The target was a DUF86 domain-containing protein from Kurthia.

Target sequence: MYFIDSKKITKNLVYMDSLLQTFETTDWKQDTVHELAAARIANVLIEAVIDVGNTLIDGFIMRDPGSYDDIIDILVDEKVVTPDMEAPLKALISHRRVLVRDILEVDIDALLATMNEVLPNLKQFKPSVEKFVERESGIVVTAFIPEGD

Starting minibinder: MPPINYKAFTLAELADEIRYRKAFRNFIRALIAFLERMAADGEISGKDYRITKGRIERAKKRLRDNLEYLRQAKAEYAAQQ

The predicted pose of the binder on its target:
Amino acid sequence: MYFIDSKKITKNLVYMDSLLQTFETTDWKQDTVHELAAARIANVLIEAVIDVGNTLIDGFIMRDPGSYDDIIDILVDEKVVTPDMEAPLKALISHRRVLVRDILEVDIDALLATMNEVLPNLKQFKPSVEKFVERESGIVVTAFIPEGD
Amino acid sequence: MPPINYKAFTLAELADEIRYRKAFRNFIRALIAFLERMAADGEISGKDYRITKGRIERAKKRLRDNLEYLRQAKAEYAAQQ
Repeated sequence: MYFIDSKKITKNLVYMDSLLQTFETTDWKQDTVHELAAARIANVLIEAVIDVGNTLIDGFIMRDPGSYDDIIDILVDEKVVTPDMEAPLKALISHRRVLVRDILEVDIDALLATMNEVLPNLKQFKPSVEKFVERESGIVVTAFIPEGD
Repeated sequence: MPPINYKAFTLAELADEIRYRKAFRNFIRALIAFLERMAADGEISGKDYRITKGRIERAKKRLRDNLEYLRQAKAEYAAQQ
């Protein structure tokens, strides 16, 4: 029973790094299969950022987000990520609606342009989250507190 | 706080709930202590102080709610013995 699932966070962050490495080393415009895979990678990266963000928000009892963008605002406010990461992470998340809901309107050129632009900030996400968790690690290891009256 | 119908729980489920609520109590108390030390730090800015105080108040509410769930689960466990 875990209040902050650090294993789930780590699995998400490691998977993100693997996908970013694949993204950098592949020609996504070579055929339809590769374009579909690029869209899937983008979708998974967006969901991983949201899932890690929500896990931290819930586990560390941060304020409740009102939107996906607000998740990023909270992570900046709580110094999980630096202010320079705000705009890139929101730019990535802005593609979520098309990738999930309006699937016939996916503009692969626009998606790839965003991914290439935000790539450095996505690479910063894992070490930024890990630094935050380490900084607050004294509270993720629950100390035994003798039961009072 | 959302109600939980502990009368619908088995004894095994109530025992698990009590263990969970005790563990969460201990975690929240540790978090509050950590945040109060941060809030007492003279290096913290006005915005960071307000954010930290907000976390403390939310954590205190979660602690109060959790303690009530724990009391109810213990009472039902005893009633089913």

All structures and changes in binding described here were predicted by computation, and none was measured.

The first candidate combined F34L and R58N and was predicted to weaken binding severely. On the binder's first helix, Phe34 had rested against the target's Glu136 and Ile139. On its second, Arg58 had hydrogen-bonded to the backbone of target Ile61 and lain along Met62 and Arg63. Both replacements shortened the reach of a side chain, but the complex could no longer be modelled reliably, so the loss could not be traced to either. The starting design remained the baseline.

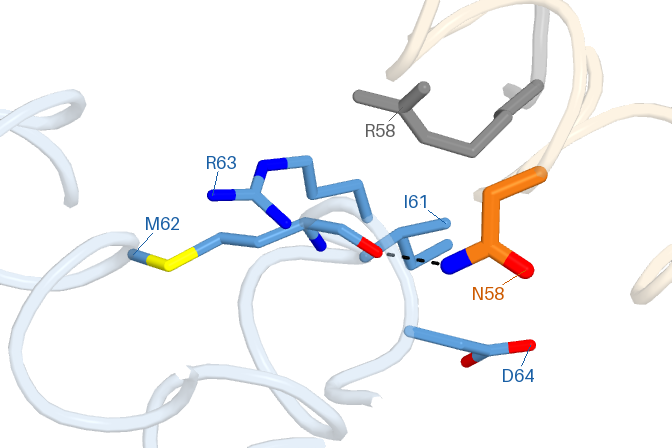
R58N near target Ile61, Met62, Arg63 and Asp64, with the old side chain in gray, the new one in orange and target residues in blue. Each close-up shows one of several predicted models, with close polar atoms joined by dashes; the text counts only contacts that most of the models share.

Pairing F34L with A59V also made the modelled interface deteriorate sharply, and the pair was dropped. Binder Ala59 had only grazed target Ile61, and valine added a branch close to the helix backbone. Again no dependable placement emerged. The shared F34L was an obvious suspect, although it was not tested alone.

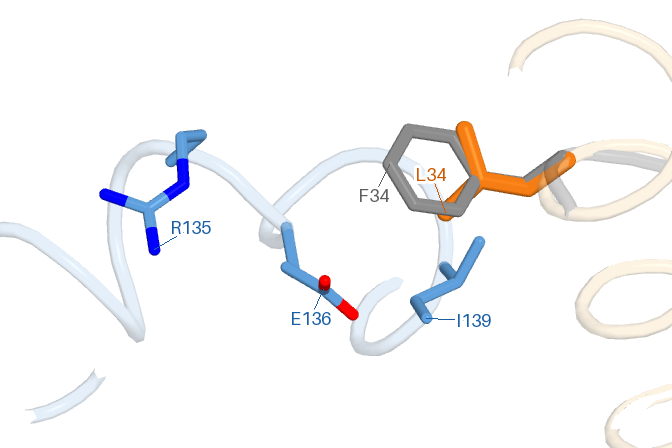
F34L, laid onto the earlier design's pose, beside target Arg135, Glu136 and Ile139.

With R58L alone, predicted affinity was about the same, and the baseline stood. Leucine kept the contact with target Arg63 but gave up Met62 and the hydrogen bond to the Ile61 backbone, while binder Arg55 lost its packing against target Glu78. Evidently the arginine's charge and hydrogen bond were dispensable in this background.

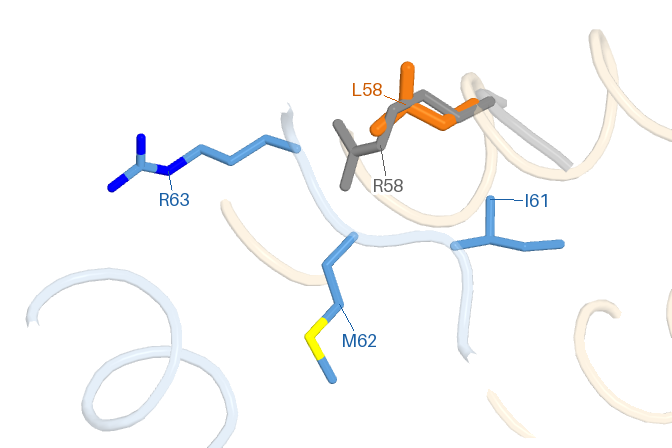
R58L with target Ile61, Met62 and Arg63.

F27Y and F34H together were predicted to strengthen binding, and this candidate became the baseline. Binder Phe27 had sat against target Phe3 and Val140. Tyrosine kept Phe3, met Ala143 in place of Val140, and hydrogen-bonded to the backbone of Gly59. Binder His34 still leaned on target Ile139 and now hydrogen-bonded to Glu136. Each mutation thus preserved a ring while giving a polar target group a partner, though their contributions could not be separated. The gain came even though binder Arg55 lost its salt bridge to Glu136 and Arg58 its hydrogen bond to Ile61.

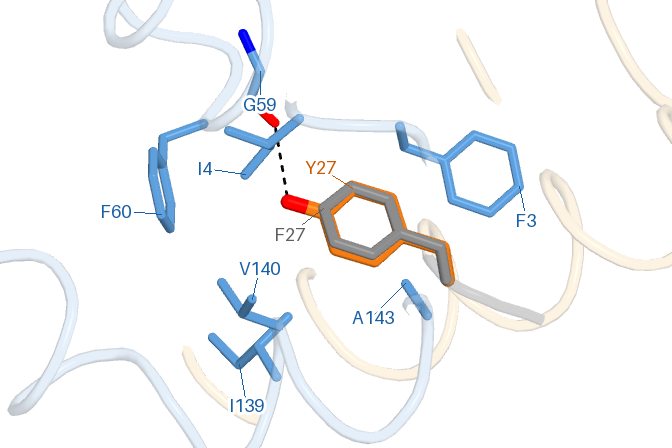
F27Y among target Phe3, Ile4, Gly59, Phe60, Ile139, Val140 and Ala143.

Predicted binding was much weaker with Y27R, which was discarded. Arginine still lay against target Phe3, but the Ala143 contact and the hydrogen bond to Gly59 disappeared. A flexible, charged chain was probably a poor substitute for a flat ring in these largely nonpolar surroundings.

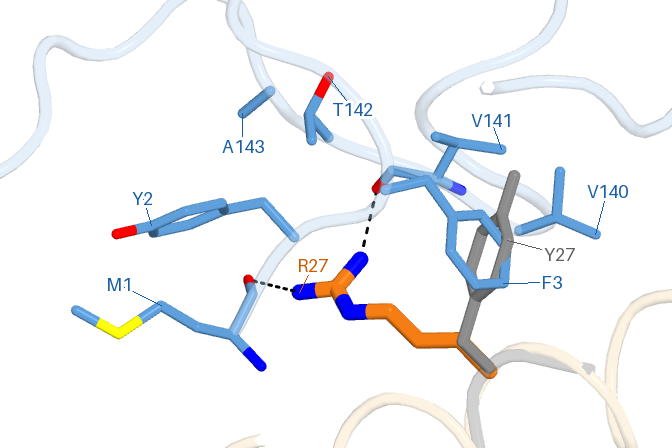
Y27R with target Met1 to Phe3 and Val140 to Ala143.

The modelled interface improved with F24Y, which was carried forward. At this position on the binder's first helix, both rings lay against target Phe3, and the added hydroxyl had no evident hydrogen-bond partner on the target. The contacts therefore did not explain the gain.

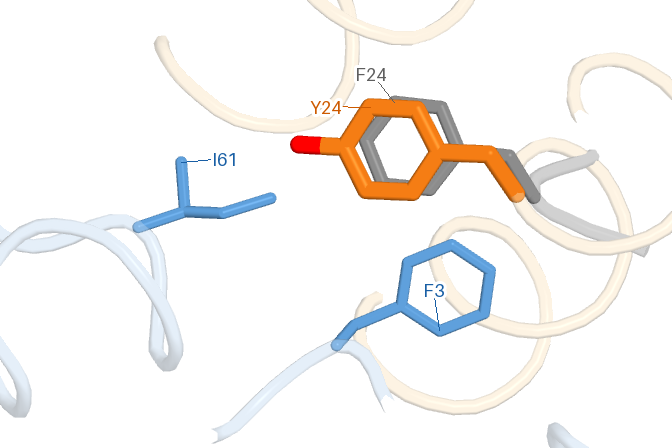
F24Y beside target Phe3 and Ile61.

The next candidate, Y24H with Y27I, was expected to hurt badly and was not kept. The smaller histidine hardly reached target Phe3. In this baseline, binder Tyr27 touched target Phe3, Ile4 and Val140 and bonded to the Gly59 backbone, whereas isoleucine met only Tyr2 and Phe3. Binder Tyr20 and Ala23 also came away from Phe3, and Arg58 regaining its bond to Ile61 did not compensate. The two mutations seemed to have dismantled the cluster around Phe3.

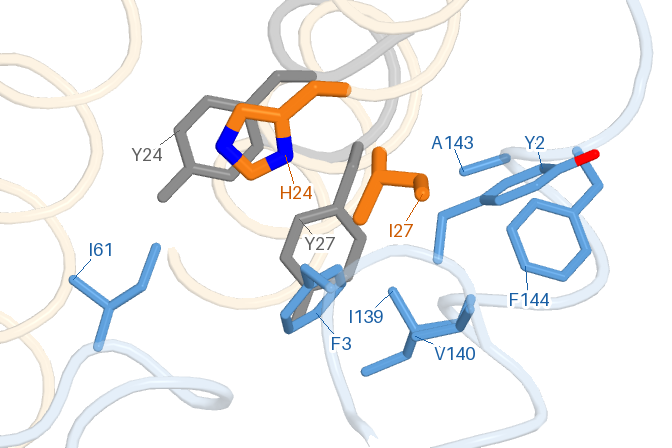
Y27I and Y24H with target Tyr2, Phe3, Ile61, Ile139, Val140, Ala143 and Phe144.

L31R gave a far lower predicted affinity, leaving the baseline as it was. Leu31, on the binder's first helix, had covered target Ile61, and arginine instead formed a salt bridge with Glu136. The ion pair was apparently poor payment for losing a hydrophobic contact and bringing a charge near nonpolar side chains.

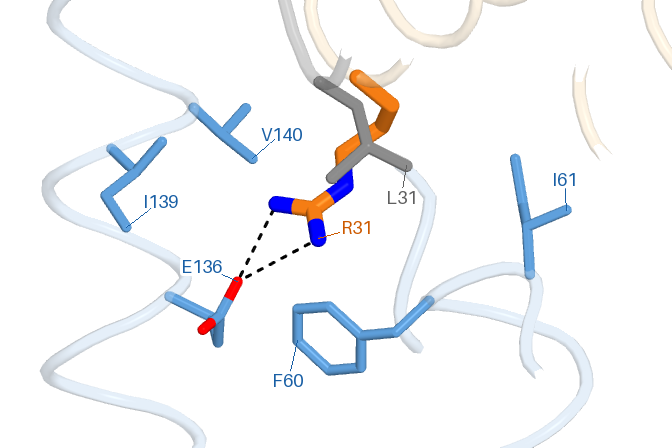
L31R among target Phe60, Ile61, Glu136, Ile139 and Val140.

I28L was predicted to weaken binding and was set aside. Binder Ile28 had nestled against target Ile61, which leucine only brushed. Binder Arg55 recovered its salt bridge to Glu136 but lost packing with Glu78, and Arg58 recovered its bond to the Ile61 backbone. Since the two isomers are similarly hydrophobic, the position of the branch probably mattered.

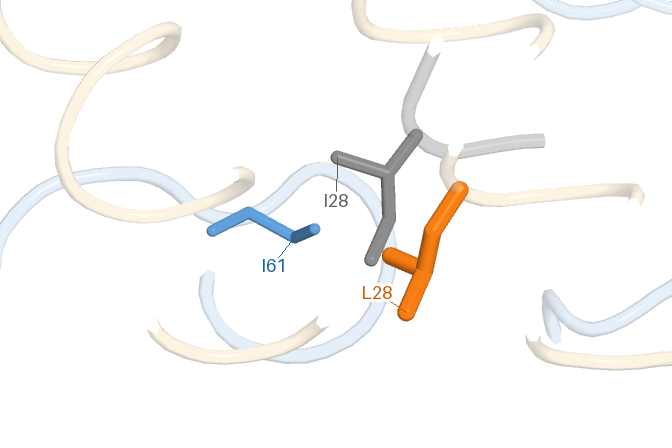
I28L next to target Ile61.

For Y20W with D48N, predicted binding was weaker, and neither mutation was retained. Tryptophan kept binder Tyr20's contact with target Phe3 and extended to Met1. On the second helix, neutral asparagine gave up the salt bridge from Asp48 to target Lys79 and scarcely touched that residue. The lost charge pair was a plausible cause, but a cost from the larger ring could not be excluded.

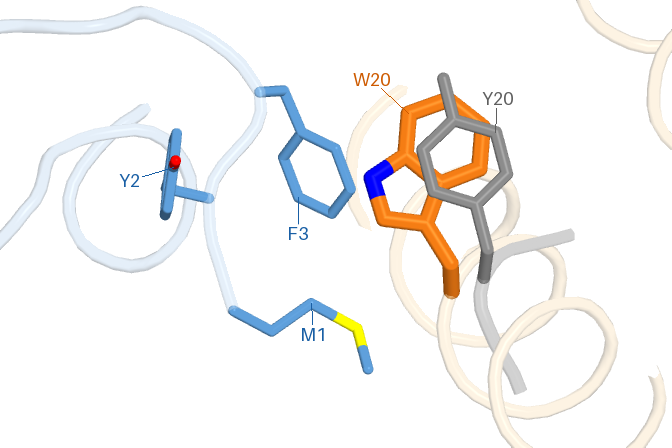
Y20W with target Met1, Tyr2 and Phe3.

A75E left predicted affinity essentially unchanged and was not adopted. Far along the binder's second helix, neither alanine nor glutamate made a lasting contact with the target, so the new charge had little to act on.

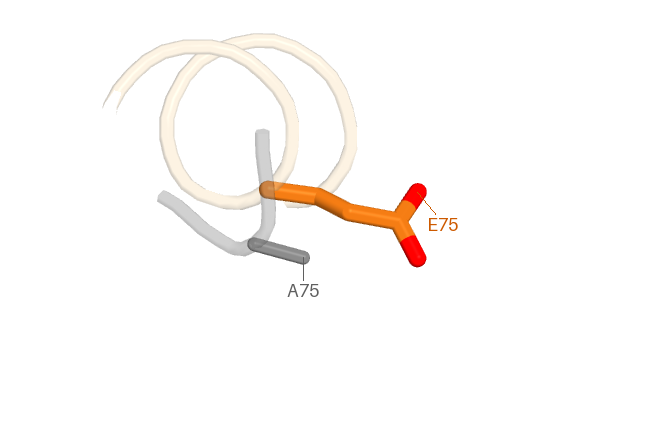
A75E, with no target residue close enough to be drawn.

The modelled interface deteriorated greatly with K47H and R55L, and the baseline was kept. Binder Lys47 had formed a salt bridge with target Asp77. Arg55 had formed one with Glu78, while also lying against Phe60 and hydrogen-bonding to its backbone. Neither replacement held on to the target, and the binder shifted. Its Tyr24 picked up target Asp58 and Ile61, but Tyr27 lost its bond to Gly59, Leu31 left Ile61 and His34 left Ile139. This suggested that the two basic residues, between them, helped to position both helices.

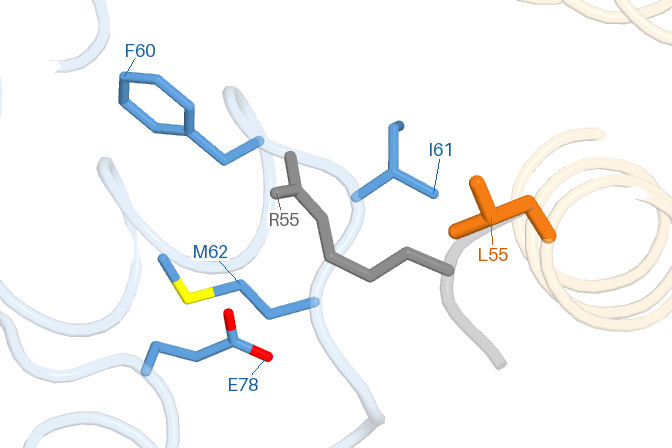
R55L with target Phe60, Ile61, Met62 and Glu78.

A23G with R62Y was expected to help, and the pair entered the baseline. Binder Ala23 had touched target Phe3, whereas glycine only skimmed Met1 and Phe3. On the second helix, tyrosine took over Arg62's contact with target Ile61, offering that hydrophobic residue a broad, uncharged face. Elsewhere, binder Lys22 reached target Asp149 and Tyr27 reached Ile139, while Arg58 left Arg63. Better cover for Ile61, or room for the first helix to settle, might have accounted for the gain, but neither mutation was tested separately.

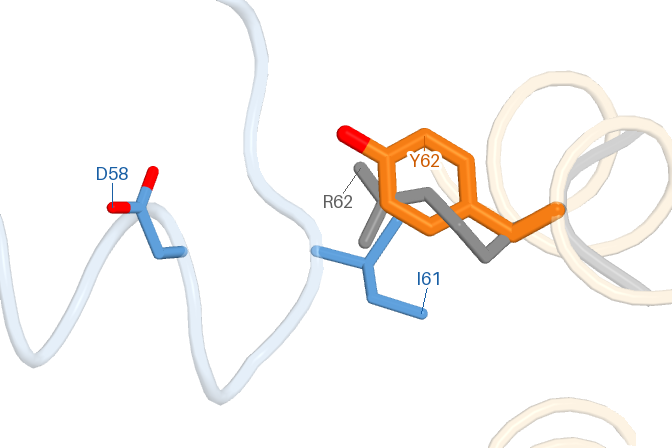
R62Y beside target Asp58 and Ile61.

The reversion Y24F lowered predicted affinity, so tyrosine stayed. Phenylalanine still met target Phe3, and the only contact lost was between binder Tyr20 and target Met1. The preference for tyrosine had now appeared in two backgrounds, still without a clear structural explanation.

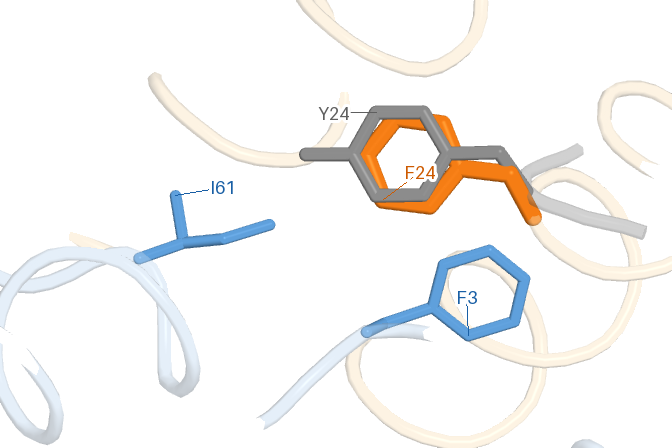
Y24F with target Phe3 and Ile61.

R19K made no appreciable difference to predicted binding, and the baseline kept its arginine. Either residue at this position on the binder's first helix lay against target Met1, consistent with a contact that any such long, basic side chain could supply.

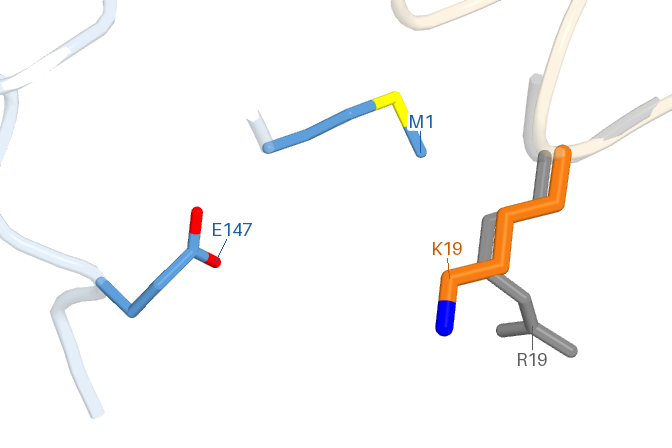
R19K near target Met1 and Glu147.

Combining I28L with A59K was predicted to weaken binding drastically, and the candidate was rejected. In this baseline, binder Ile28 only lightly touched target Ile61, while Ala59 sat directly against it. The mutant could not be placed with confidence. I28L alone had cost less, in an earlier background, so a long, charged lysine crowding Ile61 probably added to the damage.

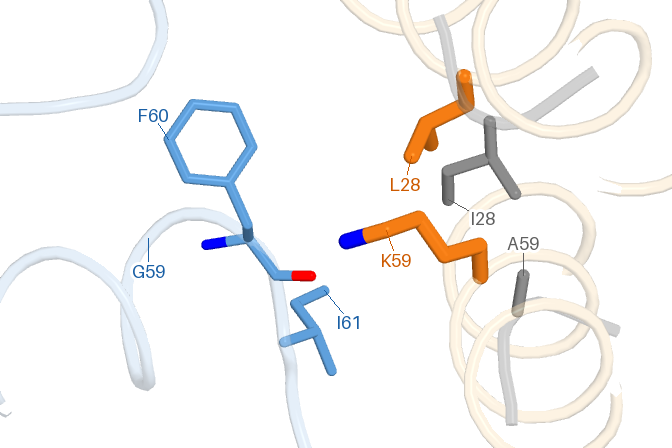
A59K and I28L around target Gly59, Phe60 and Ile61.

Y24M with K47H produced much weaker predicted binding and was also dropped. Methionine still touched target Phe3, but binder Tyr20 no longer did. Histidine, shorter than Lys47 and mostly uncharged, could not sustain the salt bridge to target Asp77. Binder Arg55 also left Met62, and new contacts from Tyr27 to Val140 and from Arg58 to Arg63 did not make up the difference. Either mutation could have been responsible.

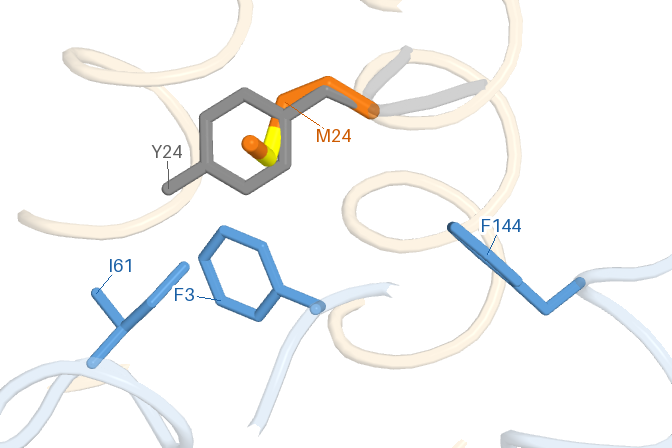
Y24M with target Phe3, Ile61 and Phe144.

With I51T and A59I, the modelled interface deteriorated markedly, and the baseline held. Binder Ile51 had rested on target Asp77, whereas the smaller threonine made only a glancing contact with Glu78. Isoleucine at binder position 59 still met target Ile61, but nearby Arg58 lost its contact with Ile61, its hydrogen bond to the Met62 backbone and its salt bridge to Asp64, moving against Arg63 instead. The added bulk may have displaced the helix from this loop, although I51T could also have contributed.

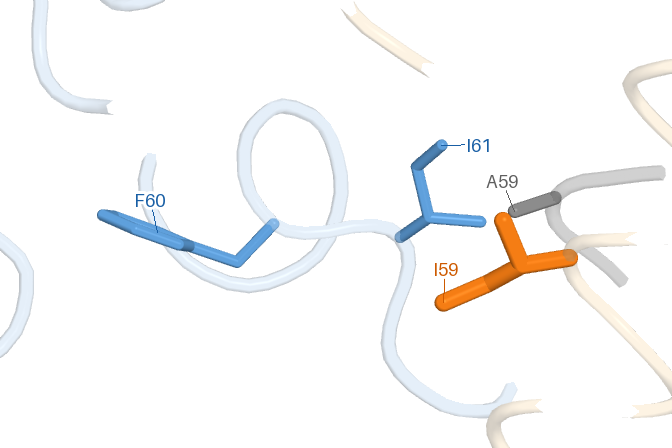
A59I beside target Phe60 and Ile61.

L31I with Y62F was expected to hurt and was not taken forward. Both new side chains still contacted target Ile61. Binder Ile28 also closed on it and Arg55 bonded to its backbone, while Tyr27 lost target Ile139. These modest changes did not clearly explain the decline, or show whether the altered branch or the missing hydroxyl mattered more.

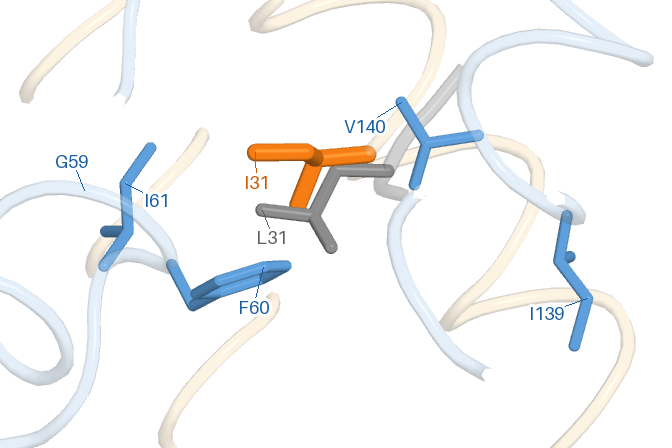
L31I among target Gly59, Phe60, Ile61, Ile139 and Val140.

The best design overall carried A23G, F24Y, F27Y, F34H and R62Y. Its predicted binding was far stronger than that of the starting minibinder, and its interface was modelled with confidence.

Final sequence: MPPINYKAFTLAELADEIRYRKGYRNYIRALIAHLERMAADGEISGKDYRITKGRIERAKKYLRDNLEYLRQAKAEYAAQQ

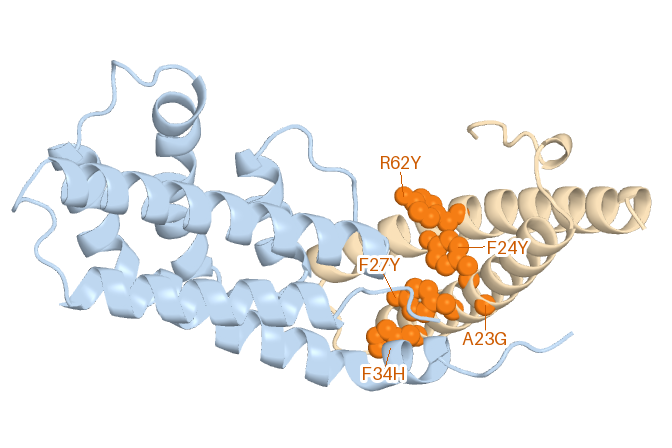
The final complex, with the target in pale blue, the binder in pale orange and the side chains that differ from the start as orange spheres.

For this target, the predictions favored close-fitting cover for two hydrophobic residues, Phe3 and Ile61. Around Phe3, that meant tyrosines at binder positions 20, 24 and 27, with Tyr27 also bonding to the Gly59 backbone. Around Ile61, it meant Leu31 and Ile28 from the first helix, with a small Ala59 and an aromatic Tyr62 from the second. Tyr62 arrived together with Gly23, and Tyr27 with His34, so the credit within each pair remained shared.

At the polar margins, the favored design matched binder His34 with target Glu136, Lys47 with Asp77, Asp48 with Lys79, and Arg55 with Glu78 and the Phe60 backbone, while Ile51 lay against Asp77. Binder positions 19 and 75 tolerated the mutations tried, as did 58 with leucine in the starting background. The predictions argued against arginine at 27 or 31, leucine at 28 and phenylalanine at 24. On the less certain evidence of paired mutations, they also disfavored leucine at 34, anything larger than alanine at 59, and removing the second helix's salt bridges to Asp77, Glu78 and Lys79.